# Edits to an antibody Fv against a CMP/dCMP-type deaminase domain-containing protein

The target is a CMP/dCMP-type deaminase domain-containing protein, possibly a single domain of it, and its residues carry no prefix: MNDQGKQFLKLAIEQAKKSVEQGGFPAGAVIVKDGKIVSKAVSIGFIHNDPSGHAETAAIREACKSLKTVNLEDAVMYESIECCVMCFSVAYWAGVSKIVYACKKTPEMVAKHYYEGTTNNLTLNNENNRQIELVFASEFEQESLKVIQDWESQGGFNKK

The starting Fv, numbered sequentially along its heavy (H:) and light (L:) chains: VH: EVQLVQSGAEVKKPGSSVKVSCKASGGSFSGSIDNWVRQAPGQGLEWMGGIIPEFGSTNYAQKFQGRVTITADESTSTAYMELSSLRSEDTAVYFCARLEFEDGKIKDIWGQGTMVTVSS VL: QSVLTQPPSASGTPGLRVTISCSGSSSNIGVYDVNWYQHLPGTAPKLLIHSNNKRPSGVPDRFSGSKSGTSASLAISGLQSEDEADYYCAARDSILDETVFGGGTKLTVL

The predicted pose of the binder on its target:
Amino acid sequence: MNDQGKQFLKLAIEQAKKSVEQGGFPAGAVIVKDGKIVSKAVSIGFIHNDPSGHAETAAIREACKSLKTVNLEDAVMYESIECCVMCFSVAYWAGVSKIVYACKKTPEMVAKHYYEGTTNNLTLNNENNRQIELVFASEFEQESLKVIQDWESQGGFNKK
Amino acid sequence: EVQLVQSGAEVKKPGSSVKVSCKASGGSFSGSIDNWVRQAPGQGLEWMGGIIPEFGSTNYAQKFQGRVTITADESTSTAYMELSSLRSEDTAVYFCARLEFEDGKIKDIWGQGTMVTVSS
Amino acid sequence: QSVLTQPPSASGTPGLRVTISCSGSSSNIGVYDVNWYQHLPGTAPKLLIHSNNKRPSGVPDRFSGSKSGTSASLAISGLQSEDEADYYCAARDSILDETVFGGGTKLTVL
């Protein structure tokens, strides 16, 4: 991953930090097209009473609104944490070409209800009619995990 | 307070199967993972697999893939590990262990262990 | 062969400090938190350290953990005879998609 891609992924992690500051789940996403940021988002479901308001979905909605299109062909989504099934599918329908993620889904996260289940995105991707390029940026995982761990230490979903 | 109580010791012949139970008294299905770990005589701890009891989702060590089946029964608060095609090297103490996640804290609860002896 | 490498044995003198190493890789310790377990034969293992350096309730503060790069260390200060046990490190591995244990270290006191 080149220096520009690293900068975009760091911005997605900063969105996750911002999400926590606003009382949301520690997830962030950045949509890039033609080397330019089209949108950034935090988790907004709690603000809008919208169960689909995950950072990834919110970022895709904003990118589509801003570009006046439903098709984000050749766009790259940078995300602080691996997509759930919903957000992966929204990226598919939006025509996103590539997803770069800083933090893998783990069984622990599923047990904590951060994800709907154990569906493997690589398997889901291979079964789809069109494949999205999936890139795990392992060098950023510790940084992204720390955002989640700090949020958990403050009580997570049960913040007092 | 959560306790994990395992079924009793078993003596098995090669080629047979064993099913070890692990009953939880208290605790929550939500926010927990049940792991199965064994220790053969003179050997270290070996992770076999785990289950997320709330969802029934399993993950198995590659070494045991195809021979191990882990299940959970929410109605009885009991997890099970079944190991098939037993060999003498499967002689071990089998532990169930629960990780519970709540309010940013981790609880680690272990069953007492179940001795399984595989011999002719 | 254990994915995480520990010395098979260690020894220490009562009242002094001993360390036990655990060597892994970028796919396990380099990414995921390390847990340490104390195991007295004939009993169930006990979680001694979680999240690299945190002690569960009831674990004395003379036990400490640390992590640097792809390696972890358990330190026991003020060594006591009851610390004689087997010690295991454990972590998740992202490539194997498994929990992996070290081979264990038998600690002898005196």

All structures here are computed, so every effect on binding is a prediction and not a measurement.

Mutant 1. The edit L:p.Tyr32Lys, in CDR-L1, is strongly disfavored by the calculation. In the starting design, which is the current lead, L:Tyr32 only grazes Lys104, Thr106 and Glu141. A lysine could in principle pair with Glu141, but it also brings positive charge near Lys104 and replaces a flat ring with a flexible chain. The mutant cannot be placed reliably on the target, so neither possibility can be checked, and the tyrosine stays.

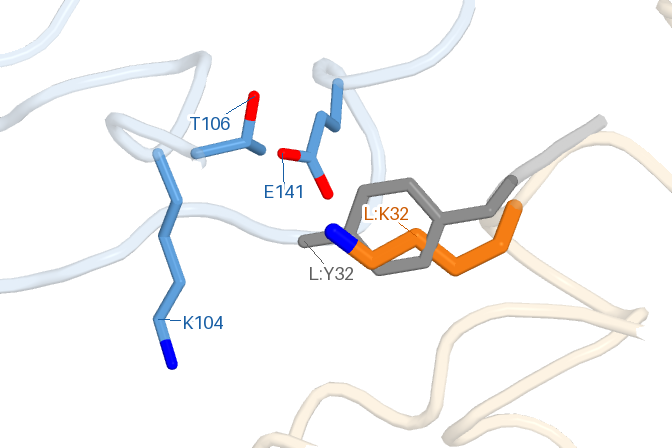
L:p.Tyr32Lys is overlaid on the earlier design's pose near Lys104, Thr106 and Glu141, with the old side chain in gray, the new one in orange and target residues in blue. The close-ups each come from a single predicted structure, whose polar contacts are dashed; the text follows the consensus of the predictions, so the two can differ.

Mutant 2. With L:p.Tyr32Val, predicted affinity is much lower. Valine is small and uncharged, yet it too leaves the binding mode uncertain, so charge alone cannot account for both results at this position. Both replacements remove the aromatic ring and its hydroxyl. This suggests that L:Tyr32 matters more than its faint contacts imply, perhaps by supporting the shape of its loop.

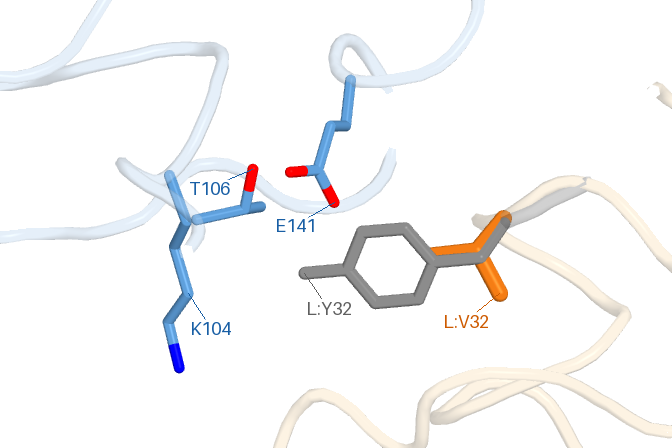
L:p.Tyr32Val is overlaid on the earlier design's pose beside Lys104, Thr106 and Glu141.

Mutant 3. Together, H:p.Ser30Leu, H:p.Phe101Trp and L:p.Tyr32His are predicted to be highly deleterious. In the current lead, H:Ser30 of CDR-H1 hydrogen-bonds to His113, and H:Phe101 of CDR-H3 rests against the helical residues Glu108, Ala111 and Lys112. Leucine has no hydroxyl, tryptophan needs more room than phenylalanine, and histidine shortens the ring system at L:32. No dependable model of the complex emerges, and the loss cannot be assigned to any one edit.

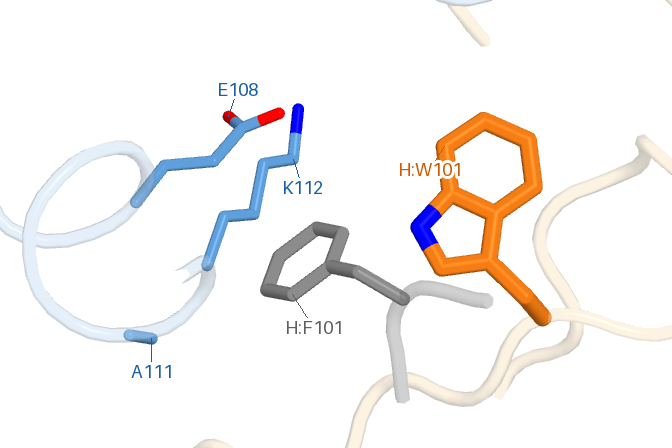
H:p.Phe101Trp is overlaid on the earlier design's pose with Glu108, Ala111 and Lys112.

Mutant 4. The calculation strongly disfavors H:p.Gly31Ile in CDR-H1. The glycine lies at the edge of contact with Ala111 and His113, and with isoleucine the Fv has no well-defined placement. Isoleucine branches right beside the backbone and has no polar side-chain group to offer His113. Either feature might suit this spot poorly, though both explanations are inferences. The current lead is unchanged.

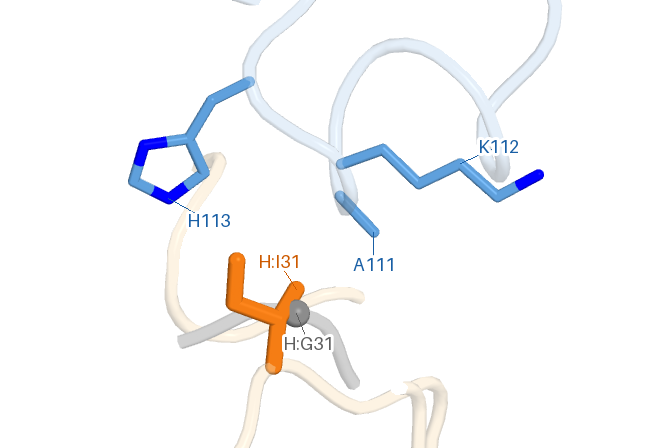
H:p.Gly31Ile is overlaid on the earlier design's pose near Ala111, Lys112 and His113.

Mutant 5. Predicted affinity is far lower for L:p.Asp33Gly. In the current lead, this CDR-L1 aspartate hydrogen-bonds to Gln149 on a target helix. Glycine removes the carboxylate and makes the backbone more flexible, and the resulting complex is too uncertain to interpret. The lost bond may contribute, but so may the lost charge or a looser loop.

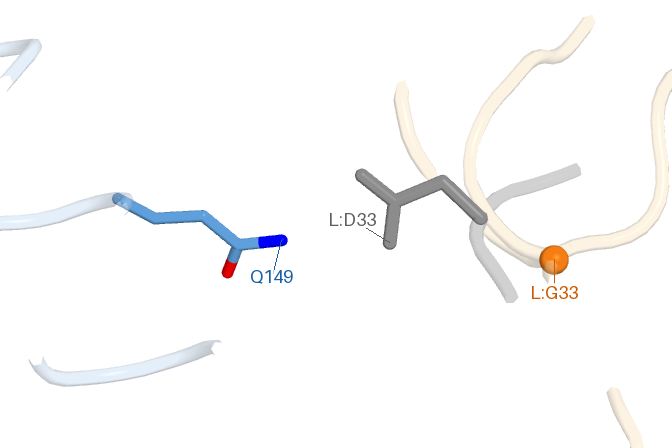
L:p.Asp33Gly is shown with Gln149.

Mutant 6. The combination of H:p.Ser30Asp, H:p.Ile33Ala and L:p.Ser94Ala is predicted to be strongly deleterious. Before the edits, H:Ser30 bonds to His113, H:Ile33 fits against Pro107, Glu108 and Ala111, and L:Ser94 in CDR-L3 makes a backbone hydrogen bond with Lys104. Shrinking isoleucine to alanine would remove much of a nonpolar contact, while aspartate adds a charge near His113. With no trustworthy arrangement for the mutant and no edit tested alone, the cause remains open.

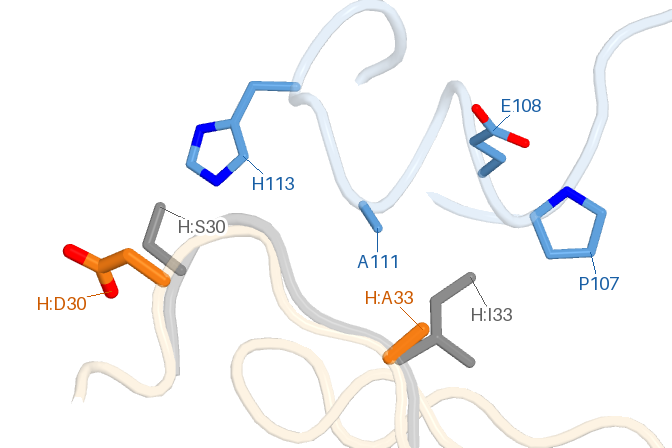
H:p.Ile33Ala and H:p.Ser30Asp are overlaid on the earlier design's pose with Pro107, Glu108, Ala111 and His113.

Mutant 7. H:p.Phe55Trp, in CDR-H2, gives a much lower predicted affinity. The phenylalanine leans on Val110, a natural nonpolar partner for its ring. Tryptophan is also aromatic, but the calculation finds no convincing way to dock this mutant. The wider, fused ring may not fit the available space. The starting design remains the current lead.

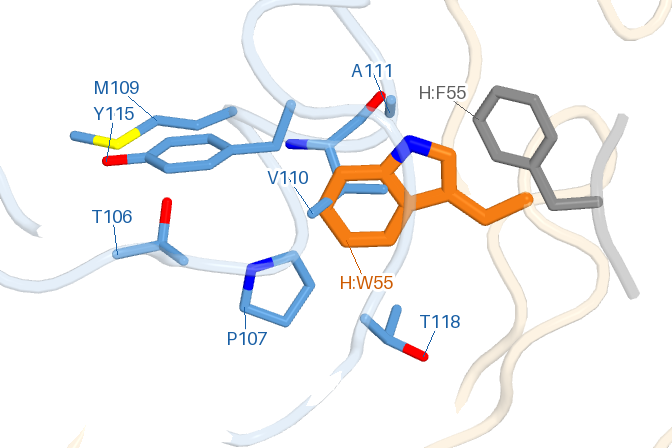
H:p.Phe55Trp is overlaid on the earlier design's pose among target residues including Pro107, Val110, Ala111, Tyr115 and Thr118.

Mutant 8. H:p.Ser57Glu, also in CDR-H2, is strongly favored by the calculation. Both serine and glutamate lie against Thr118 in a target loop. Nearby, H:Phe55 now reaches Thr118 as well, while L:Arg92 loses its contact with Pro107. The longer side chain may help CDR-H2 settle against this loop, but these small shifts do not fully explain so large a gain. This mutant becomes the current lead, and H:Glu57 is carried forward.

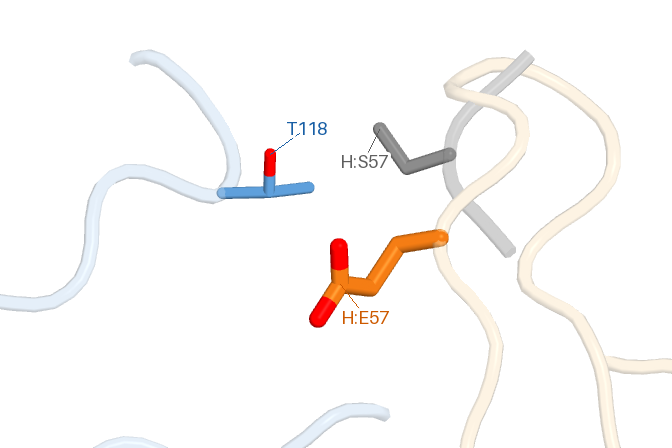
H:p.Ser57Glu is shown beside Thr118.

Mutant 9. Predicted affinity is higher with H:p.Gly31Arg. Where glycine only brushed Ala111, arginine lies along His113 and hydrogen-bonds to it, although H:Phe55 gives up its own contact with that histidine. The comparison with mutant 4 shows that this position can take a large side chain, depending on its kind. Arginine is unbranched near the backbone and ends in hydrogen-bond donors, which plausibly lets it reach a partner that isoleucine cannot use. H:Arg31 joins H:Glu57 in the current lead.

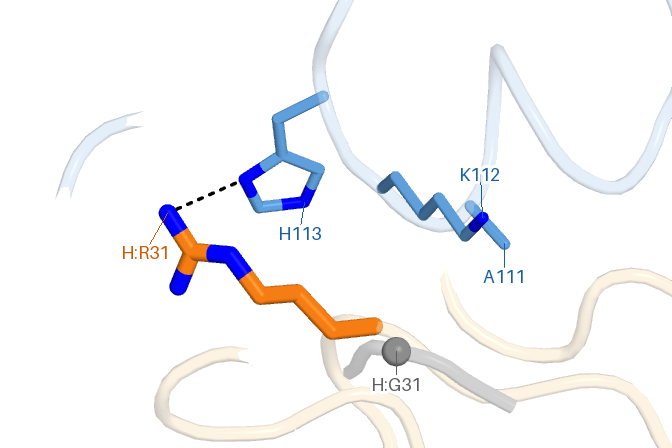
H:p.Gly31Arg is shown with Ala111, Lys112 and His113.

Mutant 10. The edit L:p.Asp33Ser is predicted to be markedly deleterious. Serine keeps the hydrogen bond to Gln149, so that bond is not enough to explain the preference for aspartate. Elsewhere, the backbone bond between L:Ser94 and Lys104 disappears, while H:Glu57 gains a hydrogen bond to Thr118 and L:Arg92 returns to Pro107. Since glycine also fares badly here, the carboxylate may help position the light-chain loops or supply a useful charge. The current lead keeps L:Asp33.

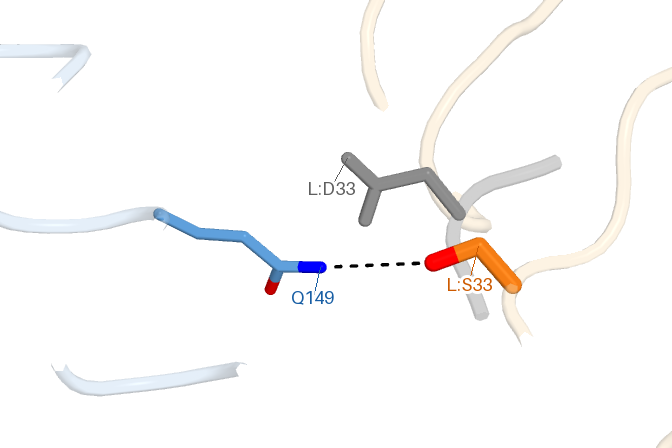
L:p.Asp33Ser is shown with Gln149.

Mutant 11. For H:p.Glu54Tyr in CDR-H2, predicted affinity is far lower. Glutamate hydrogen-bonds to His113, whereas tyrosine merely rests against it. The effects spread: H:Phe55 leaves Thr118, and L:Tyr32 loses the hydrogen bond to Glu141 and the contact with Leu145 that it makes in the current lead. New bonds from H:Ser30 to His113, through the backbone, and from H:Glu57 to Thr118 do not compensate, nor does L:Arg92 touching Pro107. The glutamate probably helps set the orientation of the whole Fv, and it is retained.

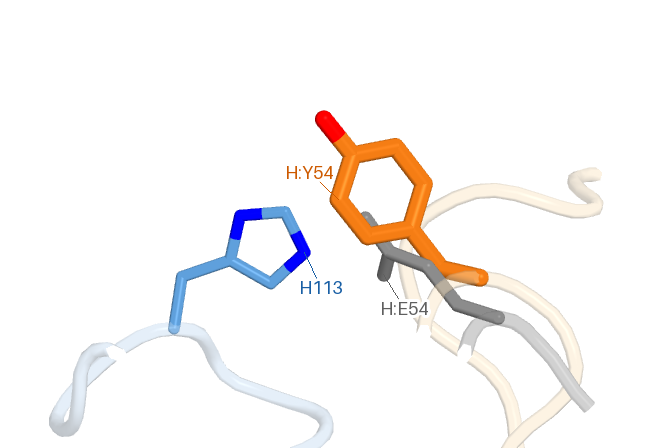
H:p.Glu54Tyr is shown next to His113.

Mutant 12. The calculation favors the set of H:p.Phe55Tyr, H:p.Asp103Pro and L:p.Ser94Asn. H:Tyr55 holds on to Val110 and Thr118 but no longer contacts Gly117; unlike tryptophan, it keeps a single ring. In CDR-H3, H:Asp103 has by now only a marginal contact with Asn158, as does the proline that replaces it. L:Asn94 preserves the backbone bond to Lys104, and adds a contact with Phe136 and a hydrogen bond to Glu141. Its longer amide side chain is a plausible source of the gain, but no mutant isolates it. All three edits pass into the current lead.

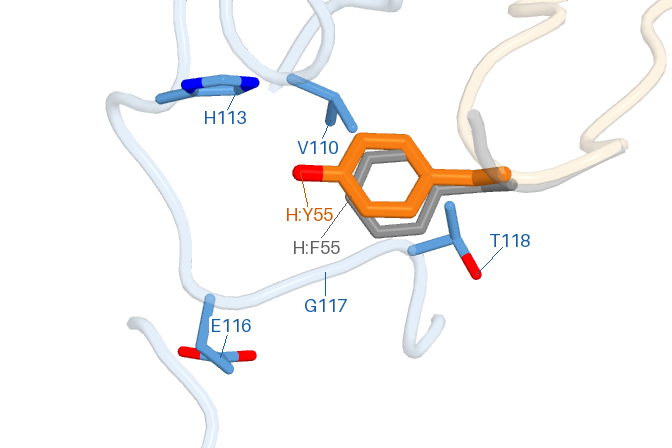
H:p.Phe55Tyr is shown with Val110, His113, Glu116, Gly117 and Thr118.

Mutant 13. L:p.Asp97Ala is heavily disfavored by the calculation. In the current lead, this CDR-L3 aspartate forms a salt bridge with Lys104. Alanine has neither the charge nor the reach to replace it, and the mutant lacks a reliable position on the target. The simplest inference is that this charge pair anchors the light chain, so L:Asp97 stays.

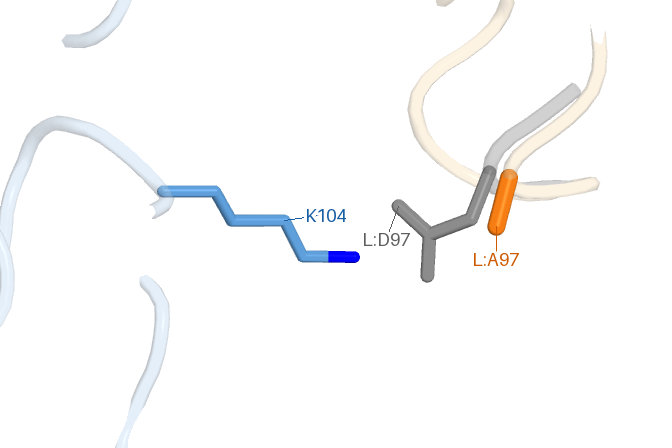
L:p.Asp97Ala is overlaid on the earlier design's pose near Lys104.

Mutant 14. H:p.Ser32Thr, in CDR-H1, is predicted to be neutral. Both residues make only glancing contact with Ala111. Threonine keeps the hydroxyl and adds a methyl group, which apparently finds little to engage and little to disturb. The current lead continues with serine.

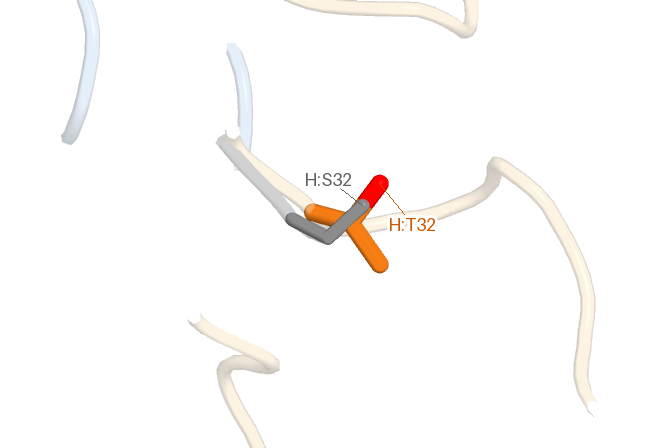
H:p.Ser32Thr is shown with no target residue close enough to be drawn.

Mutant 15. Predicted affinity is much lower with H:p.Ile33Trp. Isoleucine meets Pro107, Glu108 and Ala111, but tryptophan, despite its size, loses Ala111. L:Arg92 also shifts from Thr106 to Pro107. A compact aliphatic side chain seems to match this helical surface better than a broad, rigid ring, so the edit is dropped.

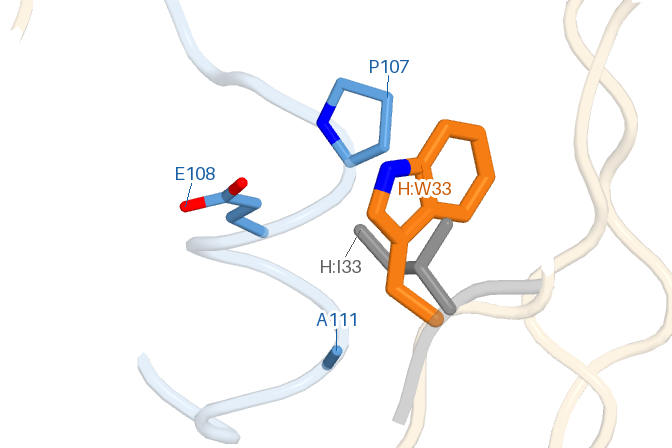
H:p.Ile33Trp is shown against Pro107, Glu108 and Ala111.

The best design overall is mutant 12, which carries H:p.Gly31Arg, H:p.Phe55Tyr, H:p.Ser57Glu, H:p.Asp103Pro and L:p.Ser94Asn. Its predicted affinity is much higher than that of the starting design, and its interface is modelled with confidence.

Its sequence: VH: EVQLVQSGAEVKKPGSSVKVSCKASGGSFSRSIDNWVRQAPGQGLEWMGGIIPEYGETNYAQKFQGRVTITADESTSTAYMELSSLRSEDTAVYFCARLEFEPGKIKDIWGQGTMVTVSS VL: QSVLTQPPSASGTPGLRVTISCSGSSSNIGVYDVNWYQHLPGTAPKLLIHSNNKRPSGVPDRFSGSKSGTSASLAISGLQSEDEADYYCAARDNILDETVFGGGTKLTVL

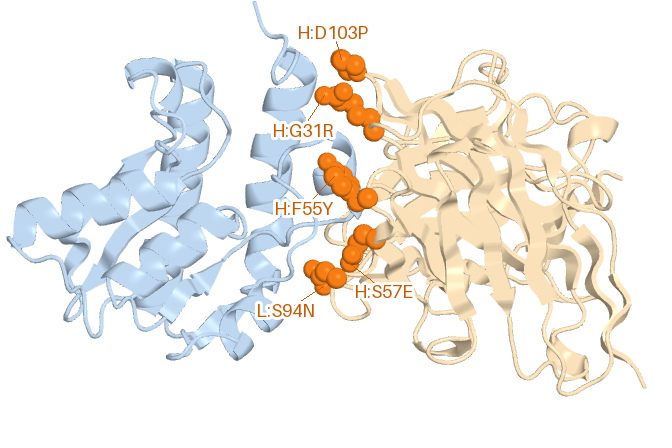
The whole final complex is shown with the target in pale blue, the binder in pale orange and the side chains that differ from the start as orange spheres.

On the heavy chain, the predictions favor a close nonpolar fit to the helix from Pro107 to Lys112, supplied by H:Ile33, H:Ile52 and H:Phe101. A single aromatic ring at H:55 covers Val110 and Thr118, with glutamate favored over serine at H:57. His113 is best met by long side chains that can hydrogen-bond to it, namely H:Glu54 and H:Arg31, whose backbone also bonds to that of Ala111.

On the light chain, the predictions favor an acid at L:97 opposite Lys104 and a tyrosine at L:32 against Glu141 and Leu145. L:Asn94 reaches Lys104, Phe136 and Glu141, although it is tested only alongside other edits. L:Gly30 and L:Val31 meet the helix around Gln142, and L:Arg92 rests on Thr106. Aspartate is preferred at L:33, even though it is not among the final model's main contacts.

The calculations argue against tryptophan at H:33 or H:55, isoleucine at H:31, removing the acid at H:54, L:33 or L:97, and replacing L:Tyr32 with lysine or valine. Side chains that fit the local shape and keep these polar partners fare better than those that only add bulk.